# Side-chain replacements in a minibinder against VapC

The starting design is an 80-residue minibinder that sits against its target through its second helix, the loop that follows, and part of its fourth helix. The target is the tRNA(fMet)-specific endonuclease VapC from Thermaceae. All structures and binding effects described here come from computation, and none has been measured.

Target sequence: MKIVLDTNVLIAALLKKGKAYRLVVTFGLEKERFEIVTAIEQLNELKRVLREKFPGVLSPQEIGHFISLFRQAAILVRPTQGVKASPDPDDDIILAIAVASKADYLVSGDKNHLLQLKKINSTKIVSLSWLLKKIAPYGR

Starting design: SPEELRRRALAISREFGVSFDELAALGWALLNMGIDADLGDYFDDDDEQTRRIIASLRRLFRATGASADEFRALLREELQ

Here is the predicted structure of the unmutated complex.
Amino acid sequence: MKIVLDTNVLIAALLKKGKAYRLVVTFGLEKERFEIVTAIEQLNELKRVLREKFPGVLSPQEIGHFISLFRQAAILVRPTQGVKASPDPDDDIILAIAVASKADYLVSGDKNHLLQLKKINSTKIVSLSWLLKKIAPYGR
Amino acid sequence: SPEELRRRALAISREFGVSFDELAALGWALLNMGIDADLGDYFDDDDEQTRRIIASLRRLFRATGASADEFRALLREELQ
Repeated sequence: MKIVLDTNVLIAALLKKGKAYRLVVTFGLEKERFEIVTAIEQLNELKRVLREKFPGVLSPQEIGHFISLFRQAAILVRPTQGVKASPDPDDDIILAIAVASKADYLVSGDKNHLLQLKKINSTKIVSLSWLLKKIAPYGR
Repeated sequence: SPEELRRRALAISREFGVSFDELAALGWALLNMGIDADLGDYFDDDDEQTRRIIASLRRLFRATGASADEFRALLREELQ
């Protein structure tokens, strides 16, 4: 099962041990219940946001460690086809990854744009809660 | 105003007995993802204290008109 995680899911996983942390770290990185798919463009966005927009909340060491673990675990794709299905250009990057990888799911908390789209090609766009129920129906 | 933002943010920290680090993380997430974003889907929405903190931060940002840059400046002063 291949899953694209939107950048805000990755950021939320680092900020607090909640649903995003359980999805990304516990089930994605540690238990390996799904394959994470990413691209260089998403990794660069993540590095930029964490280093420039969250100073003092996360140490440079914490940021570097997470990016290293995420890069090691994730499957890297190279989107060659542009996707313009959202008014936010950062969403277009995530959608392009989903198309290029033929991901099963794209996970987002964005109720205004990404979740309203519902799918792109064969990829279903789903909430964190929905995916957690699918991969860990008994909390495990 | 930056002074009003700081005063109200510290009051929320004291009211809920949470560290400024946790408050800052939630406030940052709210501003970066959109003030109306459902942060419960990213965090534990079954945690009543977390929901109340997010609601208080949402009211703060609406009342002050605070931008992500203004809140970032507050974080730099308080965390470093």

On the binder's second helix, A25 lies against target L15, and W28 against target K53 and F54. The binder's loop sets Y42 and F43 beside target A12, while acidic binder residues pair with target K16, K19 and K111. The fourth helix reaches target K53 and G56.

Each variant is made from and compared with the working design, the best so far, which at first is the starting design. Replacements always refer to binder residues.

## The binder's loop

Binder Y42 rests against target N8, V9, A12, G109 and L128, and hydrogen-bonds to the backbone of G109. Its own backbone bonds to that of target K19 and A20. What does Y42L do?

Result: The variant is expected to be a weaker binder and is set aside. It cannot be placed reliably on the target, so its contacts are unknown. Leucine probably lacks the reach and broad face that let tyrosine span this patch, and it has no hydroxyl.

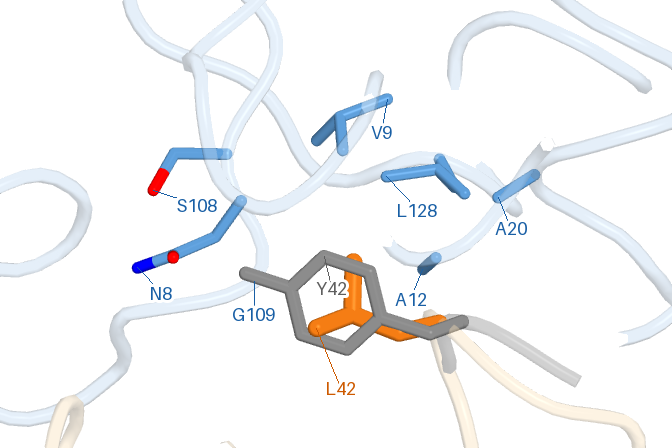
Y42L near target N8, V9, A12, G109 and L128, with the old side chain gray, the new one orange and target residues blue. Only one of the repeated predictions is pictured each time, with dashes for its possible hydrogen bonds; the text follows the consensus of the predictions, so the two can differ.

Binder D45 forms a salt bridge with target K19. How does D45W fare?

Result: Predicted affinity falls, and D45 stays. No dependable arrangement of the complex emerges. The salt bridge is necessarily gone, but the trouble may instead be a bulky, largely nonpolar ring in a polar stretch of loop.

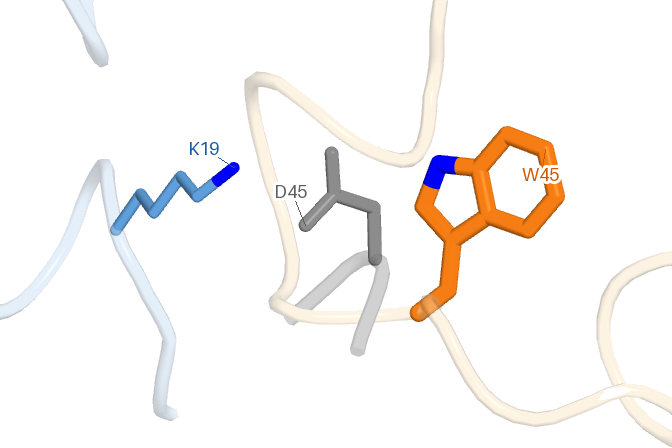
D45W beside target K19.

Binder D38 lies against target K111 and pairs with its charge, while Y42 bonds to the backbone of target G109. What follows from combining D38N and Y42F?

Result: The pair is predicted to be damaging and is dropped. How the variant sits is uncertain. Both replacements roughly preserve shape, which suggests that the charge, the hydroxyl or both matter.

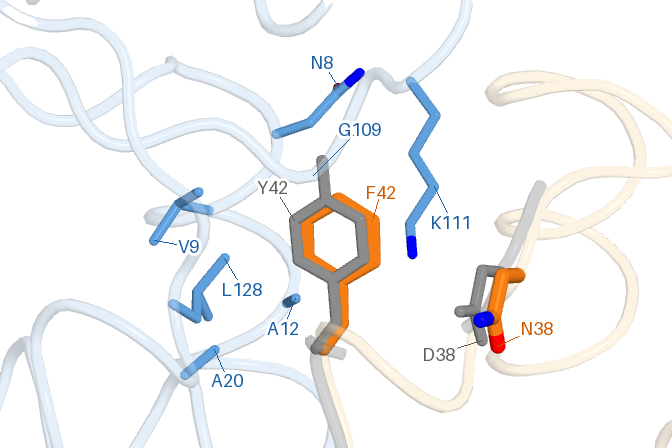
D38N and Y42F with target N8, V9, A12, G109 and K111.

## The flanks of the interface

Binder R72, on the fourth helix, leans on target K53. What happens with R72A?

Result: The replacement is predicted to be tolerated, without gain, so the working design stands. Alanine only grazes K53. Contact between these positively charged side chains may be worth little to begin with.

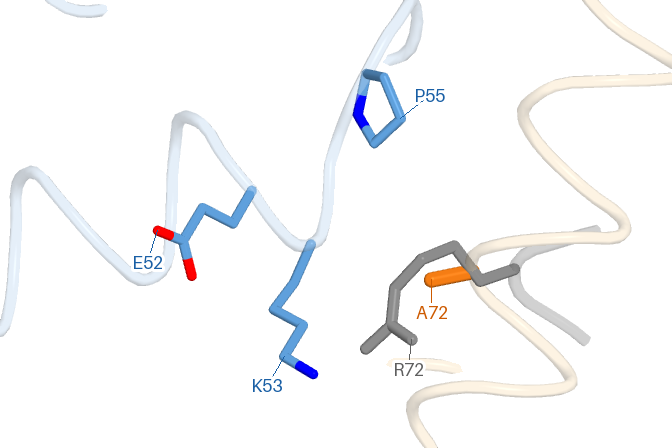
R72A near target E52, K53 and P55.

Binder E22 makes a salt bridge with target K16, and binder F43 lies against target A12 and K16. What is the effect of E22Q with F43E?

Result: This variant is predicted to bind more weakly and is not kept. Its position on the target is unresolved. Losing the charge pair could be responsible, as could putting a carboxylate where a ring covers nonpolar atoms.

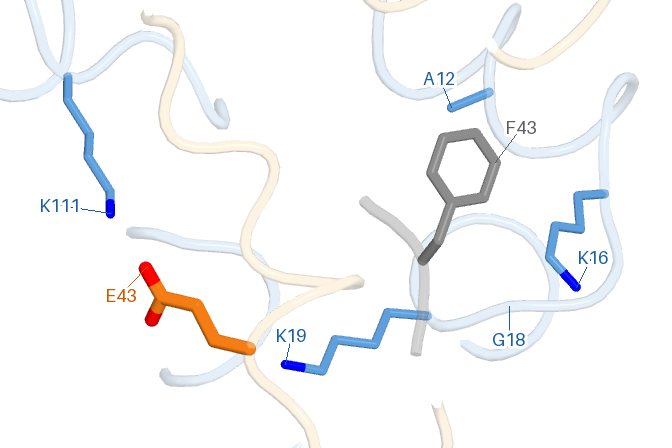
F43E, with the variant laid onto the earlier design's pose, near target A12, K16, G18 and K19.

Binder Q80, the last residue of the chain, has no lasting contact with the target. Does Q80I change anything?

Result: Predicted affinity is about the same, and Q80 remains. Isoleucine also finds no steady partner, which probably explains the outcome. A backbone hydrogen bond appears between binder F43 and target K19, with no evident benefit.

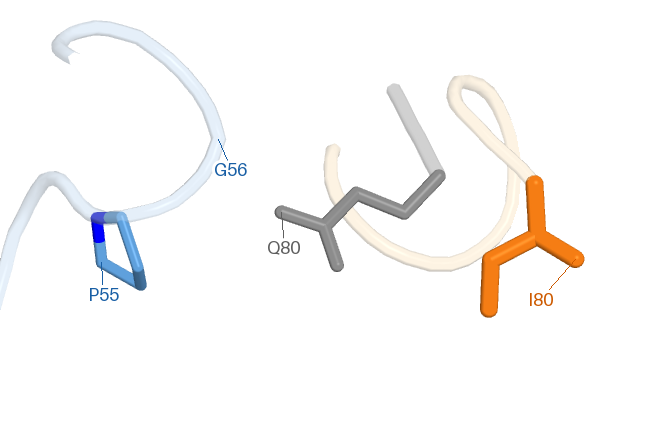
Q80I with target P55 and G56.

Back in the loop, binder D38 has its salt bridge to target K111. What does D38Y do on its own?

Result: It is predicted to destabilize the complex, so D38 is retained. The model offers no trustworthy placement. Both variants that remove this charge fare worse, consistent with K111 favoring an acidic partner, although tyrosine's bulk could also contribute.

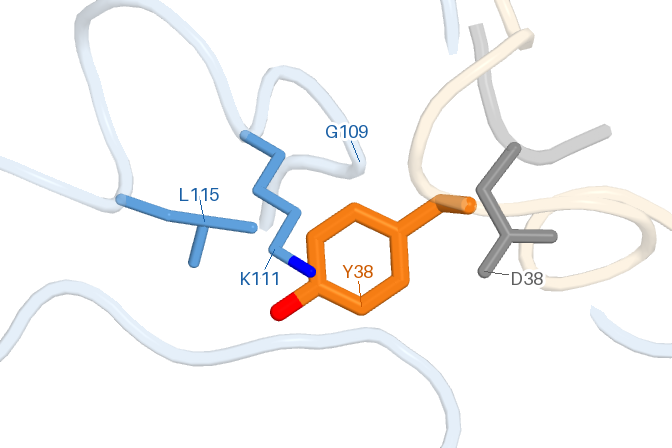
D38Y near target G109, K111 and L115.

## The helices facing target L15 and F54

Binder W28 lies across target K53 and F54. How does W28L compare?

Result: The variant is predicted to bind more tightly and becomes the working design. Leucine keeps the contact with F54 and gives up K53. Binder R72 now hydrogen-bonds to the K53 backbone, though close to that lysine's like charge, and binder D41 loses its bond to the backbone of target S129. Leucine may fit beside F54 more easily than the large indole does.

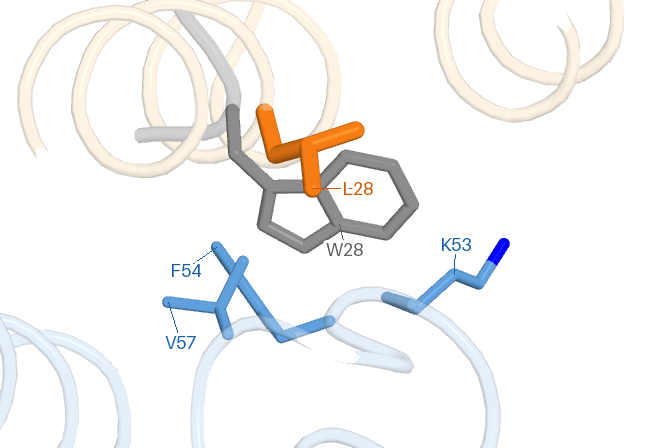
W28L with target K53, F54 and V57.

Binder R72 now touches target K53 and P55, with both that backbone bond and that nearby positive charge. What comes of R72V?

Result: Binding is expected to be essentially unchanged, and R72 stays. Valine keeps only the P55 contact. Elsewhere, binder N32 bonds to target N8, and binder D41 regains the backbone of target S129. Losses and gains may cancel, or the position may simply contribute little, as R72A suggests.

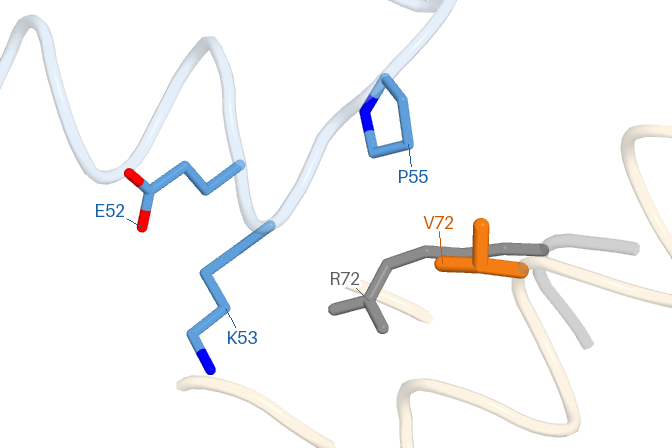
R72V beside target E52, K53 and P55.

Binder L28 rests on target F54, while its neighbor A29 scarcely reaches target L15 and F54. What do L28V and A29S do together?

Result: Predicted affinity falls, and neither is kept. Valine still meets F54, and serine is as marginal as alanine. In the loop, a backbone bond to target K19 shifts from binder G40 to F43, and binder R72 no longer sits close to the charge of target K53. These contacts do not clearly explain the decline. Both new residues favor helices less than the old ones, which might unsettle this segment.

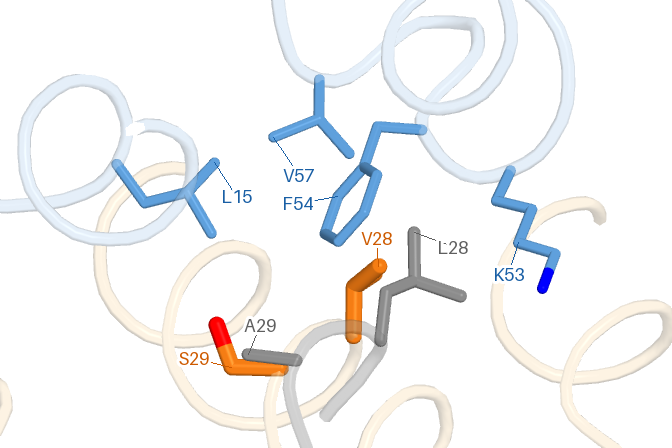
L28V and A29S near target L15, K53, F54 and V57.

Binder A25 sets its methyl group against target L15. What is expected of A25G?

Result: It is predicted to be tolerated but no improvement, so A25 remains. Glycine only brushes target L15, F54 and V57. Binder R72 loses both its bond to target K53 and the close approach of their charges. The methyl group appears to be a minor contributor.

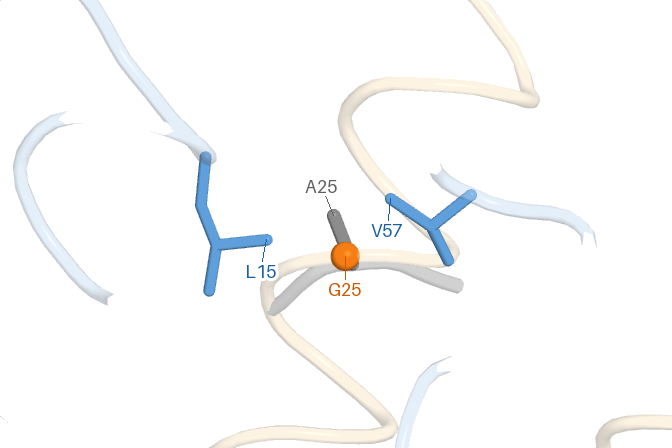
A25G with target L15 and V57.

Binder L28 contacts target F54, and binder M33 contacts target N8. How does the combination of L28Q and M33V fare?

Result: The variant is expected to be a far weaker binder and is discarded. No reliable picture of its interface is available. Glutamine would put a polar amide against F54, and valine may be too short to reach N8, but their effects cannot be separated.

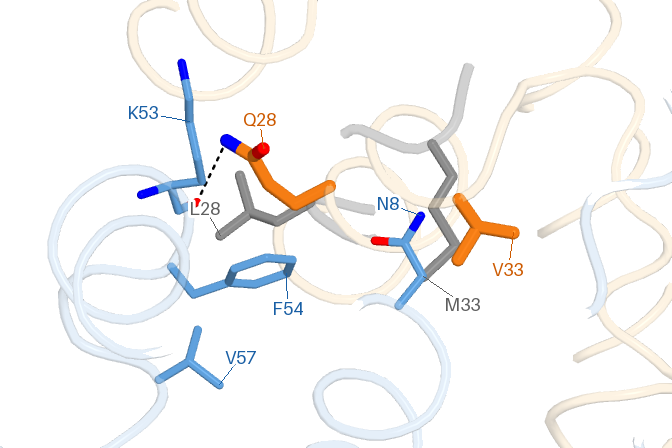
L28Q and M33V near target N8, K53, F54 and V57.

Binder A29 makes only glancing contact with target L15 and F54. What happens with A29F?

Result: Predicted affinity rises sharply, and F29 joins the working design. The ring nestles against target N8, I11, A12, L15 and F54, apparently filling a mostly hydrophobic hollow that alanine leaves empty. Other contacts shift too: binder L79 meets target G56 and binder D41 bonds to the backbone of target S129, while binder Y42 leaves target L128 and binder G40 loses its bond to target K19.

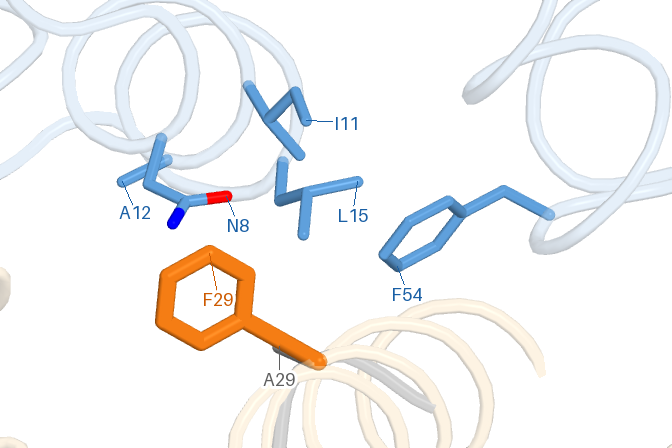
A29F among target N8, I11, A12, L15 and F54.

Binder D21 has no persistent target contact, while binder N32 hydrogen-bonds to target K53 and touches F54. What is the effect of D21R with N32Y?

Result: Together they are predicted to stabilize the complex, and both are carried forward. Arginine hydrogen-bonds to the backbone of target G56 and V57. Tyrosine lies against target I11, V49, K53 and F54 and bonds to N8. Arginine's long reach and tyrosine's wider nonpolar coverage are both plausible causes, and neither is tested alone.

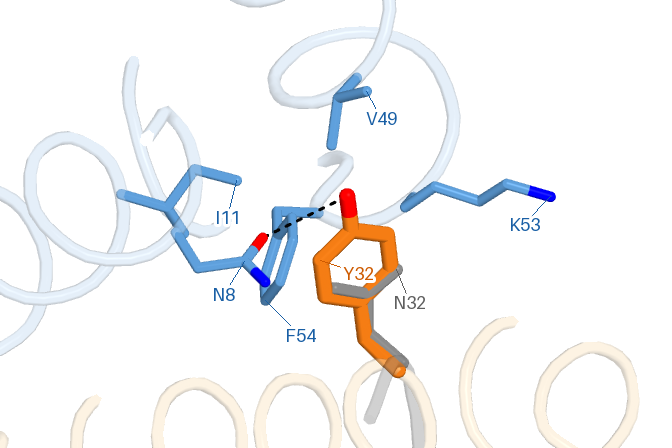
N32Y with target N8, I11, V49, K53 and F54.

## Around target K19 and P55

Binder L28 sits on target F54, and binder D44 touches target G18 and forms a salt bridge with target R22. What follows from L28Y with D44N?

Result: Predicted affinity holds level, and the working design is unchanged. Tyrosine contacts target F54, P55 and V57 and bonds to the P55 backbone. Asparagine keeps G18 but trades the salt bridge for a bond to the backbone of target K19. Binder R21 gains a salt bridge with target E62 and loses its bond to G56, while binder F43 leaves target A12. The exchanges may offset one another.

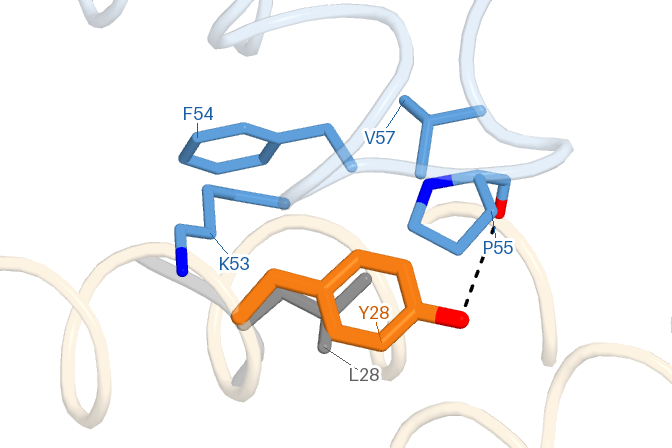
L28Y near target K53, F54, P55 and V57.

Binder D45 still pairs with target K19, and binder L75 has no regular partner on the target. What do D45K and L75V do?

Result: The pair is predicted to be advantageous, and both enter the working design. Lysine hardly meets K19, and valine only skims target P55. Binder R76 now rests on P55, while binder R72 loses its bond to the backbone of target K53. The contacts leave the gain largely unexplained, though the fourth helix may settle differently. The salt bridge at position 45 appears dispensable here, so D45W may suffer more from its ring than from the lost charge.

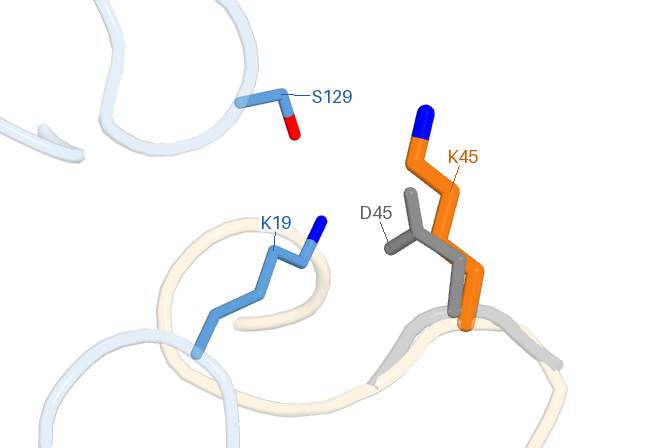
D45K with target K19 and S129.

## The whole interface

The best design carries D21R, W28L, A29F, N32Y, D45K and L75V. It is predicted to bind far more tightly than the starting design, and its interface is modelled with confidence.

Final design: SPEELRRRALAISREFGVSFRELAALGLFLLYMGIDADLGDYFDKDDEQTRRIIASLRRLFRATGASADEFRALVREELQ

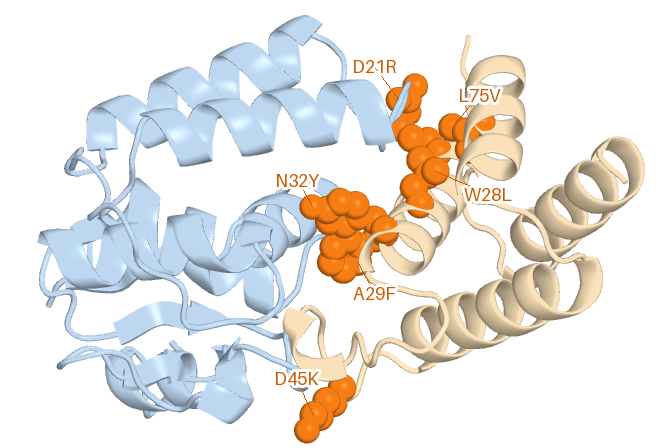
The final complex, with the target pale blue, the binder pale orange and side chains that differ from the start as orange spheres.

The predictions favor a nonpolar face on the binder's second helix, covering target I11, A12, L15 and F54. Phenylalanine at binder position 29 has the strongest support, and leucine is preferred to tryptophan at 28. Tyrosine at 32 and arginine at 21 are favored as a pair, extending the interface toward target V49 and the backbone of G56 and V57.

In the binder's loop, the predictions favor keeping Y42 against target N8, V9, A12 and G109, and an acidic D38 opposite target K111. Binder E22, M33 and F43 seem worth keeping and K45 with V75 worth adopting, though that evidence comes only from paired replacements. Binder positions 25, 72 and 80 tolerate the replacements tried.

The predictions argue against leucine at binder position 42, tyrosine at 38 and tryptophan at 45. Less certainly, they also disfavor small polar residues, glutamine or valine at the center of the helix face, around positions 28 and 29.